Student: A lone methionine sits on a strand in the binding site of this Kribbella PemK/MazF family toxin, from a type II toxin-antitoxin system. What does a minibinder need to fit that site?

Target sequence: MSGPTEEVPAMSLLGVPVRRPAIQTAYWMPHELYDETDDRDHPVLVVSVDEVTRMAQVVTRTSNVGAGGPRAVSHPPEPQLQLDKPGWWRVFKRHHVPWVHFADEDVDVLGKIDAKTWERVLQALTGTEGPL

Starting binder: MRRLSRRARRREERKKFRKKMRRRLKKHLKRHKALRKALRRNGGSEEAERELRRQMREFFEEYEREWLRFRRRNRA

Modelled complex:
């Protein structure tokens, strides 16, 4: 079965490649690209992508016990994703990140998280701020 | 650190860009949220939805242009 018809990449708007954020995927991102008030970099998980605004919503991962906040979703170490410590996804606080920030040279793709953890994240997000 | 690493310099420059663009991005996101909420509440037409999408895309294209200009300037 042939794949879907050819789709114009989102990056074609300006004729410059833009790193496209992928849902369910973790990235390493300098903190000023997602939260100018934070003073530490964290892995971030893309929980939604908006094609109209070219923004993504992300949540951060903390390895600091007790720092996950309300409804934190535990995620054991996953070395294949370079997540070598136990962590918690801070689903209570979402950050809005322009797509072009994912094209920064200091942003690394860590990989797609497992489906079980992803389902727990989606469930936890249902009771937080507005729609994804 | 005896000298700024390339990574540390890039961090400083990203902070300057964010400071420059902070108000514009905040205003844009707030307007987008308010307009989308108003459309949901009033059952907006398909034409109104398309116009909202066009306006948002225009702003985001300008944001992307500013980001690319900033990156080009700071790589040279």
């Amino acid at each position: 079965m042939s794949g879907p018809t050819e789709e114009v990449p989102a990056m074609s708007l300006l004729g410059v490649p833009v790193r496209r954020p992928a849902i369910q995927t973790a990235y390493w991102m300098p903190h000023e690209l997602y939260d100018e008030t934070d003073d530490r970099d964290h892995p971030v998980l893309v929980v939604s992508v908006d094609e109209v605004t070219r923004m993504a919503q992300v949540v951060t991962r903390t390895s600091n016990v007790g720092a996950g906040g309300p409804r934190a979703v535990s995620h054991p170490p996953e070395p294949q994703l370079q997540l070598d410590k136990p962590g918690w996804w801070r689903v209570f606080k979402r950050h809005h990140v322009p797509w072009v920030h994912f094209a920064d040279e200091d942003v690394d793709v860590l990989g797609k998280i497992d489906a079980k953890t992803w389902e727990r994240v989606l469930q936890a997000l249902t009771g937080t701020e507005g729609p994804l | 650190m005896r000298r700024l690493s390339r990574r540390a310099r890039r961090r400083e420059e990203r902070k300057k860009f964010r400071k420059k663009m902070r108000r514009r991005l905040k205003k844009h996101l707030k307007r987008h949220k308010a307009l989308r909420k108003a459309l949901r509440r009033n059952g907006g037409s398909e034409e109104a939805e398309r116009e909202l999408r066009r306006q948002m895309r225009e702003f985001f294209e300008e944001y992307e242009r500013e980001w690319l200009r900033f990156r080009r300037r700071n790589r040279a």

Tutor: The binder starts with two helices lying against that methionine, Met55, and the target's Pro98, Val100 and His101, while its arginines pair with acidic target residues. Every structure here, and every gain, loss or tie, is computed rather than measured.

Student: What does the substitution Lys20Arg do in the binder's first helix?

Tutor: Predicted binding stays about the same. Neither side chain keeps hold of the target, and the charge is conserved. The starting sequence remains the working design.

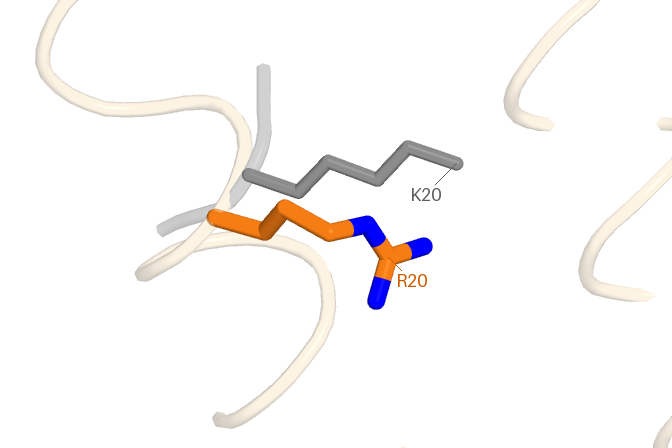
Lys20Arg has no target residue near enough to draw, with the old side chain gray, the new orange, and blue reserved for the target. These views use one predicted model apiece and draw its polar contacts as dashes; the text counts only contacts that most of the models share.

Student: And Leu29Tyr, further along that helix?

Tutor: This candidate is expected to bind about equally well, so it is set aside. Leucine rests against target Met55, which the bulkier tyrosine only grazes. Contact with target Thr53 passes from binder His32 to Met56.

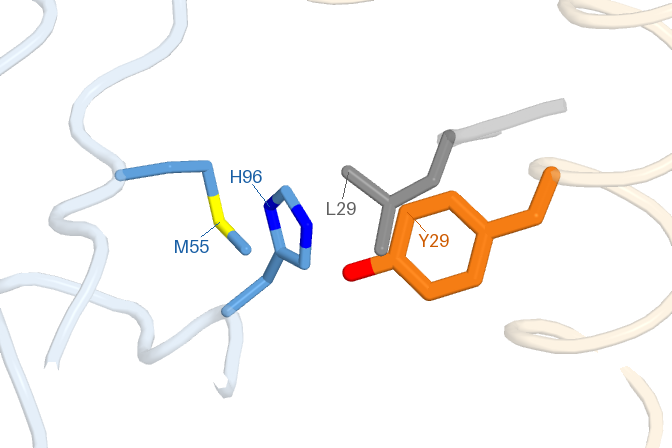
Leu29Tyr is shown with target Met55 and His96.

Student: What about Arg57Asn with Phe60Met, in the second helix?

Tutor: It is predicted to bind far more tightly and becomes the working design. Arg57 sits near the target's like-charged Arg54, whereas neutral asparagine just brushes target Leu13 and Val52. Phe60 lies against target Thr53, Arg54, Met55 and Pro98; methionine keeps Met55 and reaches Leu13. Less repulsion and more flexible packing are both plausible causes, but their shares cannot be separated.

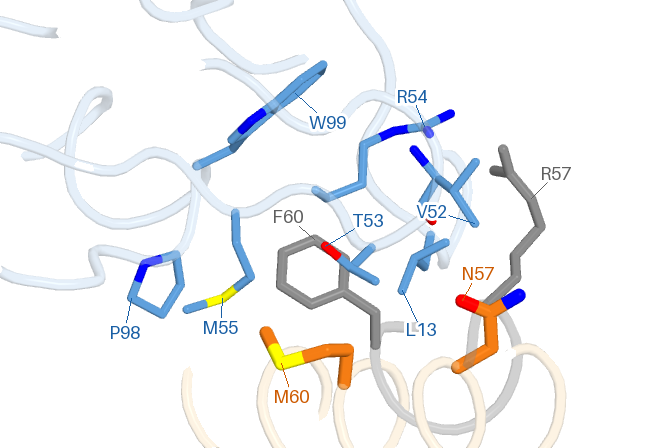
Arg57Asn and Phe60Met appear with target residues including Leu13, Val52, Arg54, Met55 and Pro98.

Student: How does Leu25Glu fare in the first helix?

Tutor: Expected affinity hardly moves, and leucine stays. Glutamate gives up packing against target Met55 and Pro98. Binder Arg18 gains a salt bridge to target Glu36, which may compensate.

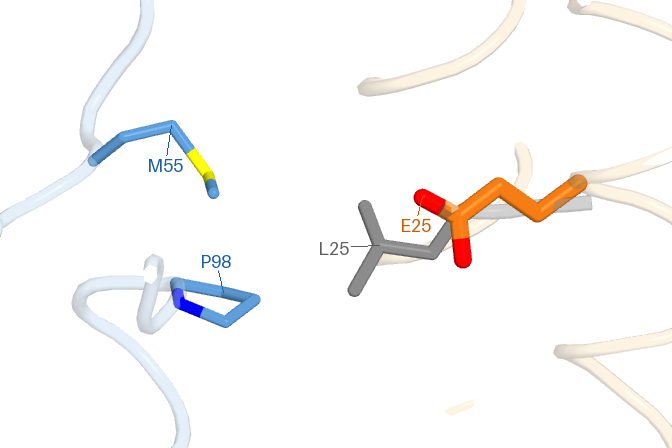
Leu25Glu is drawn beside target Met55 and Pro98.

Student: Suppose each helix changes, with Lys15Tyr and Arg71Ala?

Tutor: This is expected to be a stronger binder, and both substitutions carry forward. Tyrosine settles against target Glu32, which lysine only skims, while alanine gives up a salt bridge to target Asp104. Binder Arg22 also gains contacts with target Leu33 and Tyr34. Broader packing may outweigh the lost charge pair, though neither substitution can take sole credit.

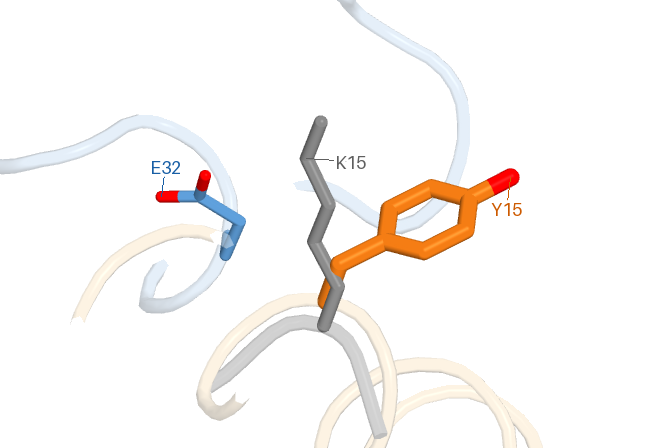
Lys15Tyr is shown with target Glu32.

Student: What comes of Arg11Met and Leu29Thr, both in the first helix?

Tutor: The prediction is essentially unchanged, so neither is kept. Position 11 has no lasting contact either way. The smaller threonine retains target Leu132 but loses His96, which binder Lys33 picks up.

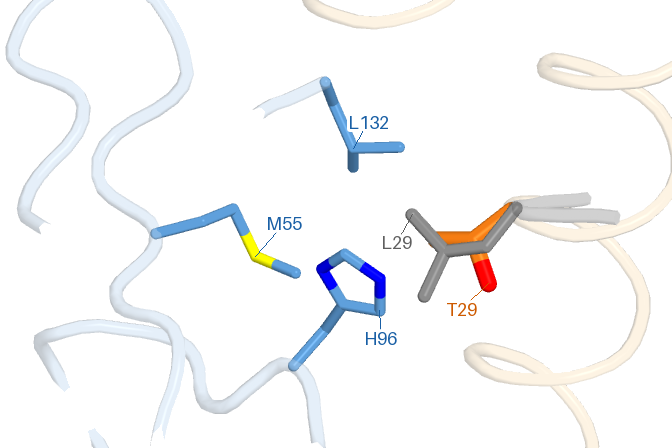
Leu29Thr appears with target Met55, His96 and Leu132.

Student: And Glu64Arg with Leu68Ile, in the second helix?

Tutor: That candidate is predicted to bind far more weakly and is dropped. Glu64 hydrogen-bonds to target Ser12 and the backbone of Leu13 and Leu14; arginine keeps only the packing against target Val100. Position 68 trades target Val16 for Leu13, and the binder shifts, pulling its Arg22 off target Leu33 and Tyr34. Arginine cannot accept hydrogen bonds as a carboxylate does, a likely cause, although isoleucine may contribute.

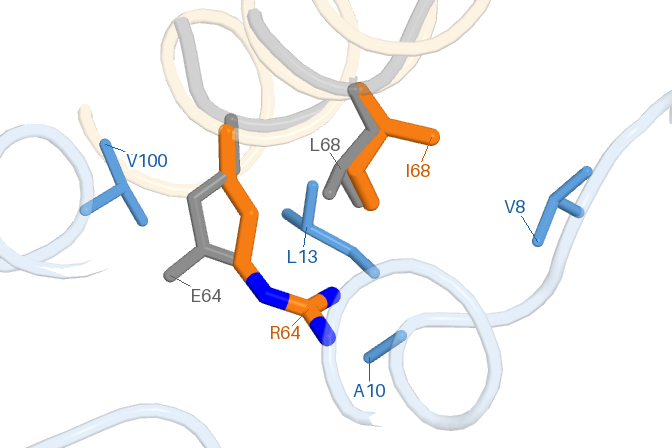
Glu64Arg and Leu68Ile are shown with target Val8, Ala10, Leu13 and Val100, the old binder overlaid on the new pose.

Student: What happens with Arg11Lys and Tyr63Lys?

Tutor: A much weaker binder is expected, and the working design stands. Tyr63, in the second helix, lies against target Pro98 and His101 and hydrogen-bonds to the histidine, while Arg11 has no stable partner. The candidate cannot be placed reliably, so its contacts are unknown. Losing the ring is the likelier culprit, but that is an inference.

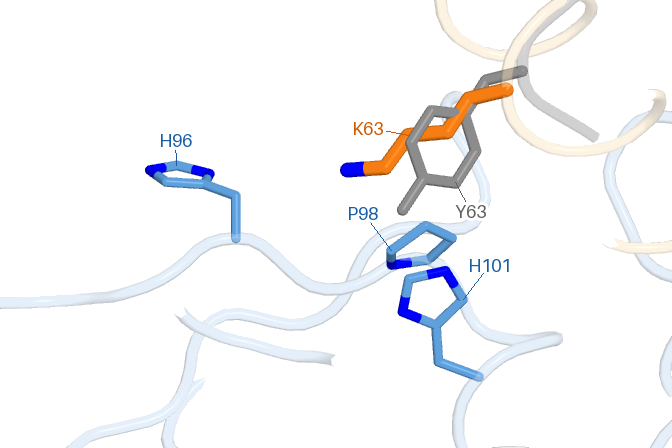
Tyr63Lys is drawn with target His96, Pro98 and His101.

Student: How about Asn57Tyr alone?

Tutor: It is predicted to bind more weakly, so asparagine stays. Asn57 hydrogen-bonds to the backbone of target Val52 in the working design. Tyrosine instead presses against target Leu13 and Val52, and binder Met60 loses Leu13. A small polar group seems to suit this spot better than a ring.

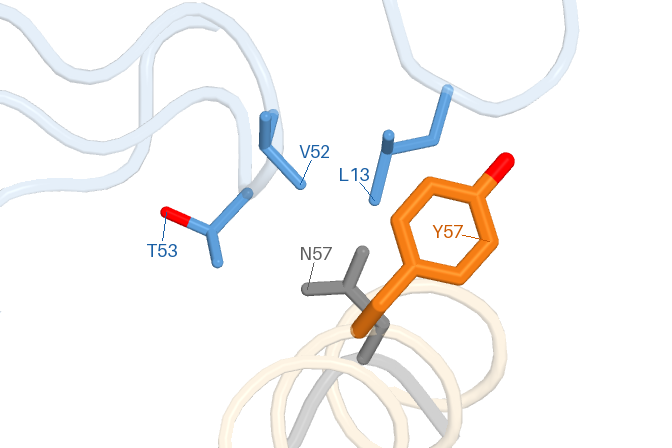
Asn57Tyr appears with target Leu13, Val52 and Thr53.

Student: And Arg14Tyr in the first helix, with Ala76Met at the tail?

Tutor: This candidate is expected to be a weaker binder and is discarded. Arg14's salt bridge to target Asp106 gives way to packing and a backbone hydrogen bond with target Glu32. Position 76 has no steady partner either way, so the likelier cause is losing positive charge beside an acidic loop.

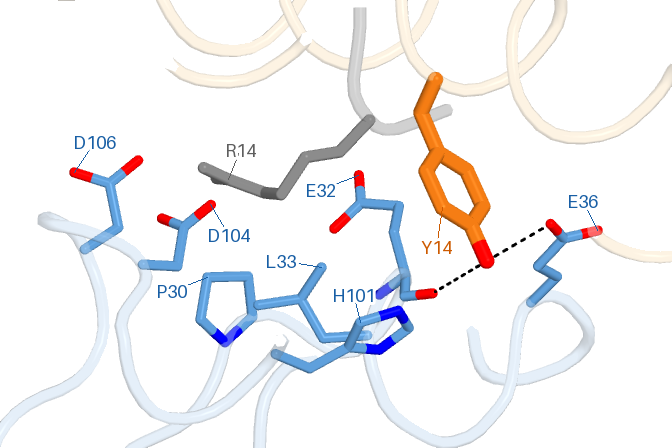
Arg14Tyr is shown with target residues including Glu32, Leu33, Asp104 and Asp106.

Student: What does Trp67Val do in the second helix?

Tutor: It is predicted to bind more tightly, and valine joins the working design. Tryptophan touches target Leu33, Val100 and His101; valine keeps the latter two. Binder Arg14, Arg18 and Tyr63 gain packing against target Glu105, Asp106 and Val100, respectively. Perhaps the smaller side chain lets its neighbours settle closer.

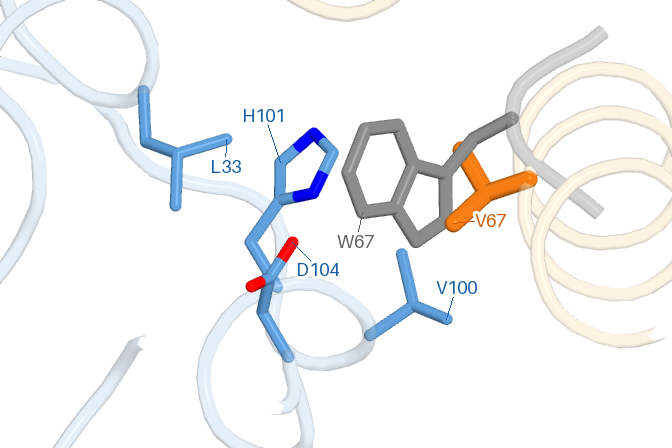
Trp67Val is drawn with target Leu33, Val100, His101 and Asp104.

Student: What if the first helix takes Arg22Ala and Leu25Ala?

Tutor: Predicted binding is comparable, and neither is adopted. Position 22 loses hydrogen bonds to the target backbone and a salt bridge to target Glu36; position 25 keeps target Pro98 but loses Met55. The binder shifts and finds new contacts with target Thr53 and Val18, possibly offsetting those losses.

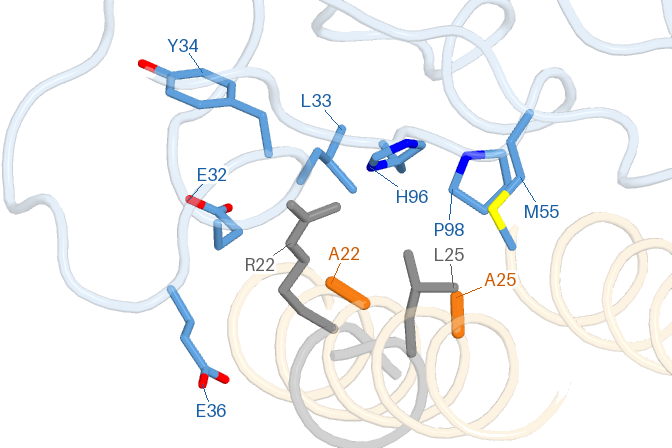
Arg22Ala and Leu25Ala appear with target residues including Leu33, Tyr34, Glu36, Met55 and Pro98.

Student: And Ala8Glu, early in the first helix?

Tutor: It is expected to be neither stronger nor weaker, so alanine stays. Neither residue engages the target steadily.

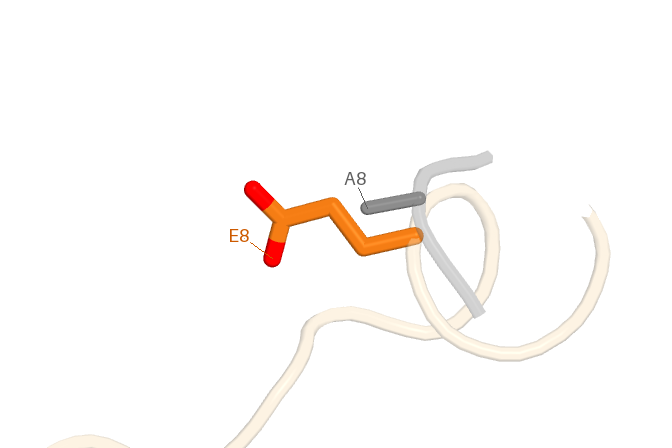
Ala8Glu is shown with no target residue close enough to draw.

Student: What about Lys27Ala with Ala71Trp?

Tutor: Modelled affinity holds level, leaving the working design unchanged. Position 27, in the first helix, has no lasting contact either way. Tryptophan adds packing against target Val100, Ala103 and Asp104, and the contacts do not explain why this brings no gain.

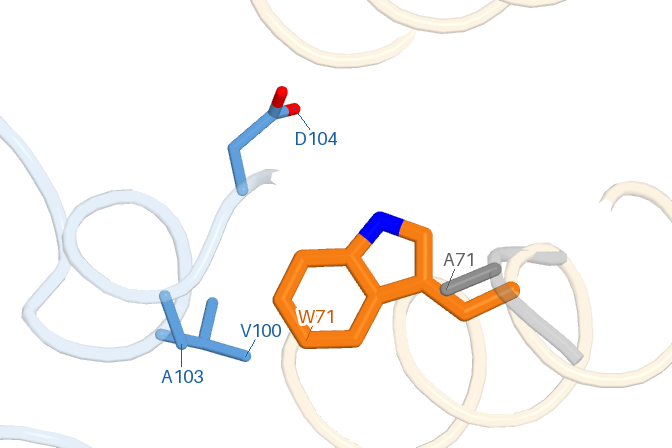
Ala71Trp is drawn with target Val100, Ala103 and Asp104.

Student: How does the charge reversal Glu58Arg fare?

Tutor: It is predicted to bind about as tightly and is not retained. This second-helix position has no consistent target partner with either charge.

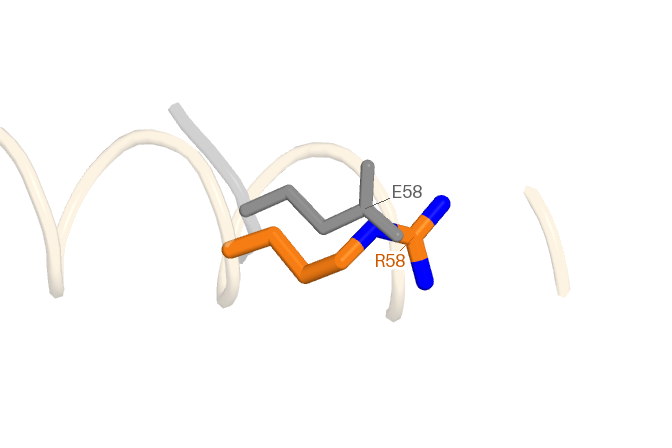
Glu58Arg appears with no target residue in drawing range.

Student: And Tyr15Lys with Glu61Asn?

Tutor: The expected result is a tie, so the working design stands. Lysine here rests against target Glu32, as tyrosine does. In the second helix, asparagine hydrogen-bonds to target Arg54, which glutamate only brushes, while binder Met60 loses target Met55. Tyr15 thus looks replaceable, at least alongside Asn61.

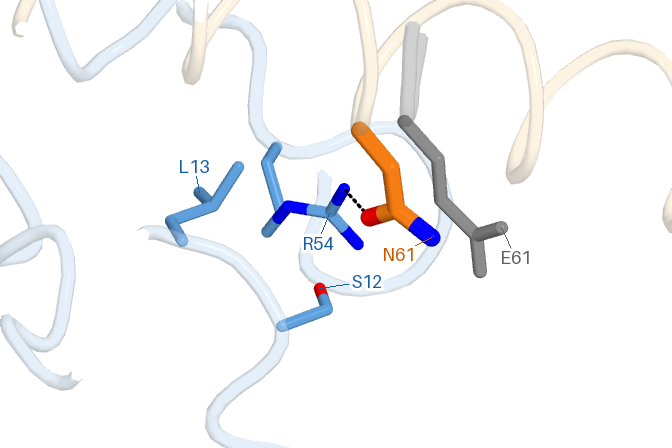
Glu61Asn is shown with target Ser12, Leu13 and Arg54.

Student: What about Arg69Glu with Ala71Trp, late in the second helix?

Tutor: Little change in binding is predicted, and both are left behind. Position 69 loses a glancing touch with target Leu14. Tryptophan again covers target Val100, Ala103 and Asp104, while binder Glu64 loses its salt bridge to target Arg54.

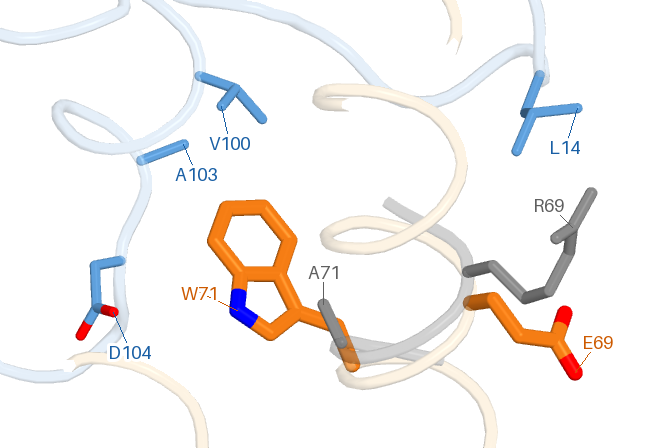
Arg69Glu and Ala71Trp appear with target Leu14, Val100, Ala103 and Asp104.

Student: And Leu25Ala with Leu68Phe?

Tutor: This is expected to be a similar binder and is not kept. Alanine scarcely reaches target Met55 and Pro98, where leucine packs. Phenylalanine keeps target Val100 and trades Leu14 for Ser12 and Val18, suggesting room for different hydrophobic shapes.

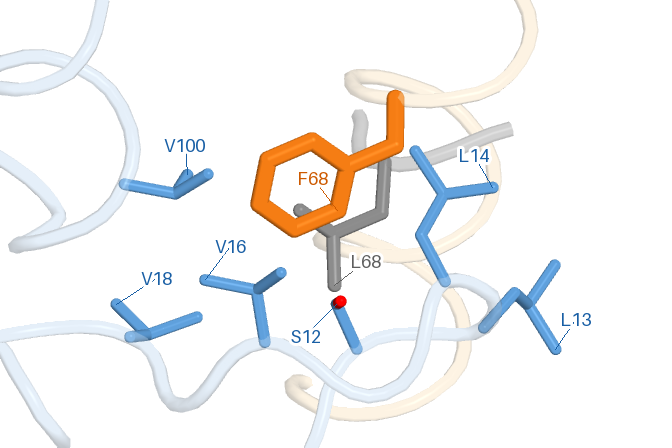
Leu68Phe is drawn with target residues including Ser12, Leu14, Val18 and Val100.

Student: Which design comes out best overall?

Tutor: The one carrying Lys15Tyr, Arg57Asn, Phe60Met, Trp67Val and Arg71Ala, which is predicted to bind far more tightly than the start.

Final binder: MRRLSRRARRREERYKFRKKMRRRLKKHLKRHKALRKALRRNGGSEEAERELRRQMNEFMEEYEREVLRFARRNRA

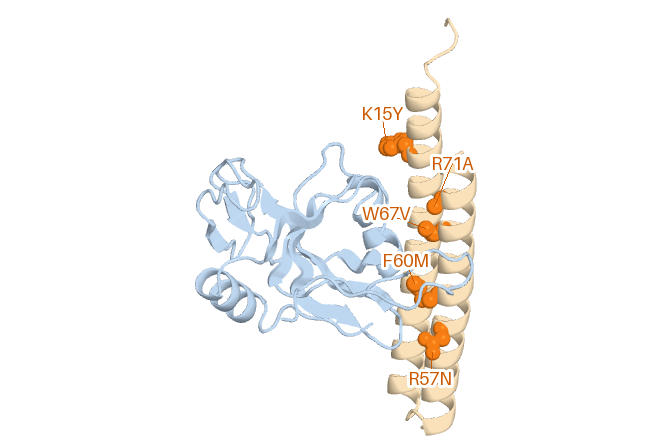
The final complex shows the target in pale blue and the binder in pale orange, with substituted side chains as orange spheres.

Student: So what does this target want from a binder?

Tutor: The predictions favor a second helix that covers target Met55, Pro98, Val100 and His101 with a flexible Met60, an aromatic, hydrogen-bonding Tyr63 and a compact Val67. They also favor a small, neutral Asn57, an acidic Glu64 near target Arg54, and a hydrophobic residue such as leucine at binder position 68. On the first helix, Arg14 and Arg18 complement the target's acidic loop from Asp104 to Asp106. Among these binder positions, only 57 and 67 are tested singly, and 18 is never varied.

They disfavor positive charge at binder positions 57, 63 and 64, bulky rings at 57 and 67, and trading Arg14 for tyrosine. Changes away from the interface, or extra packing from position 71, bring no predicted benefit.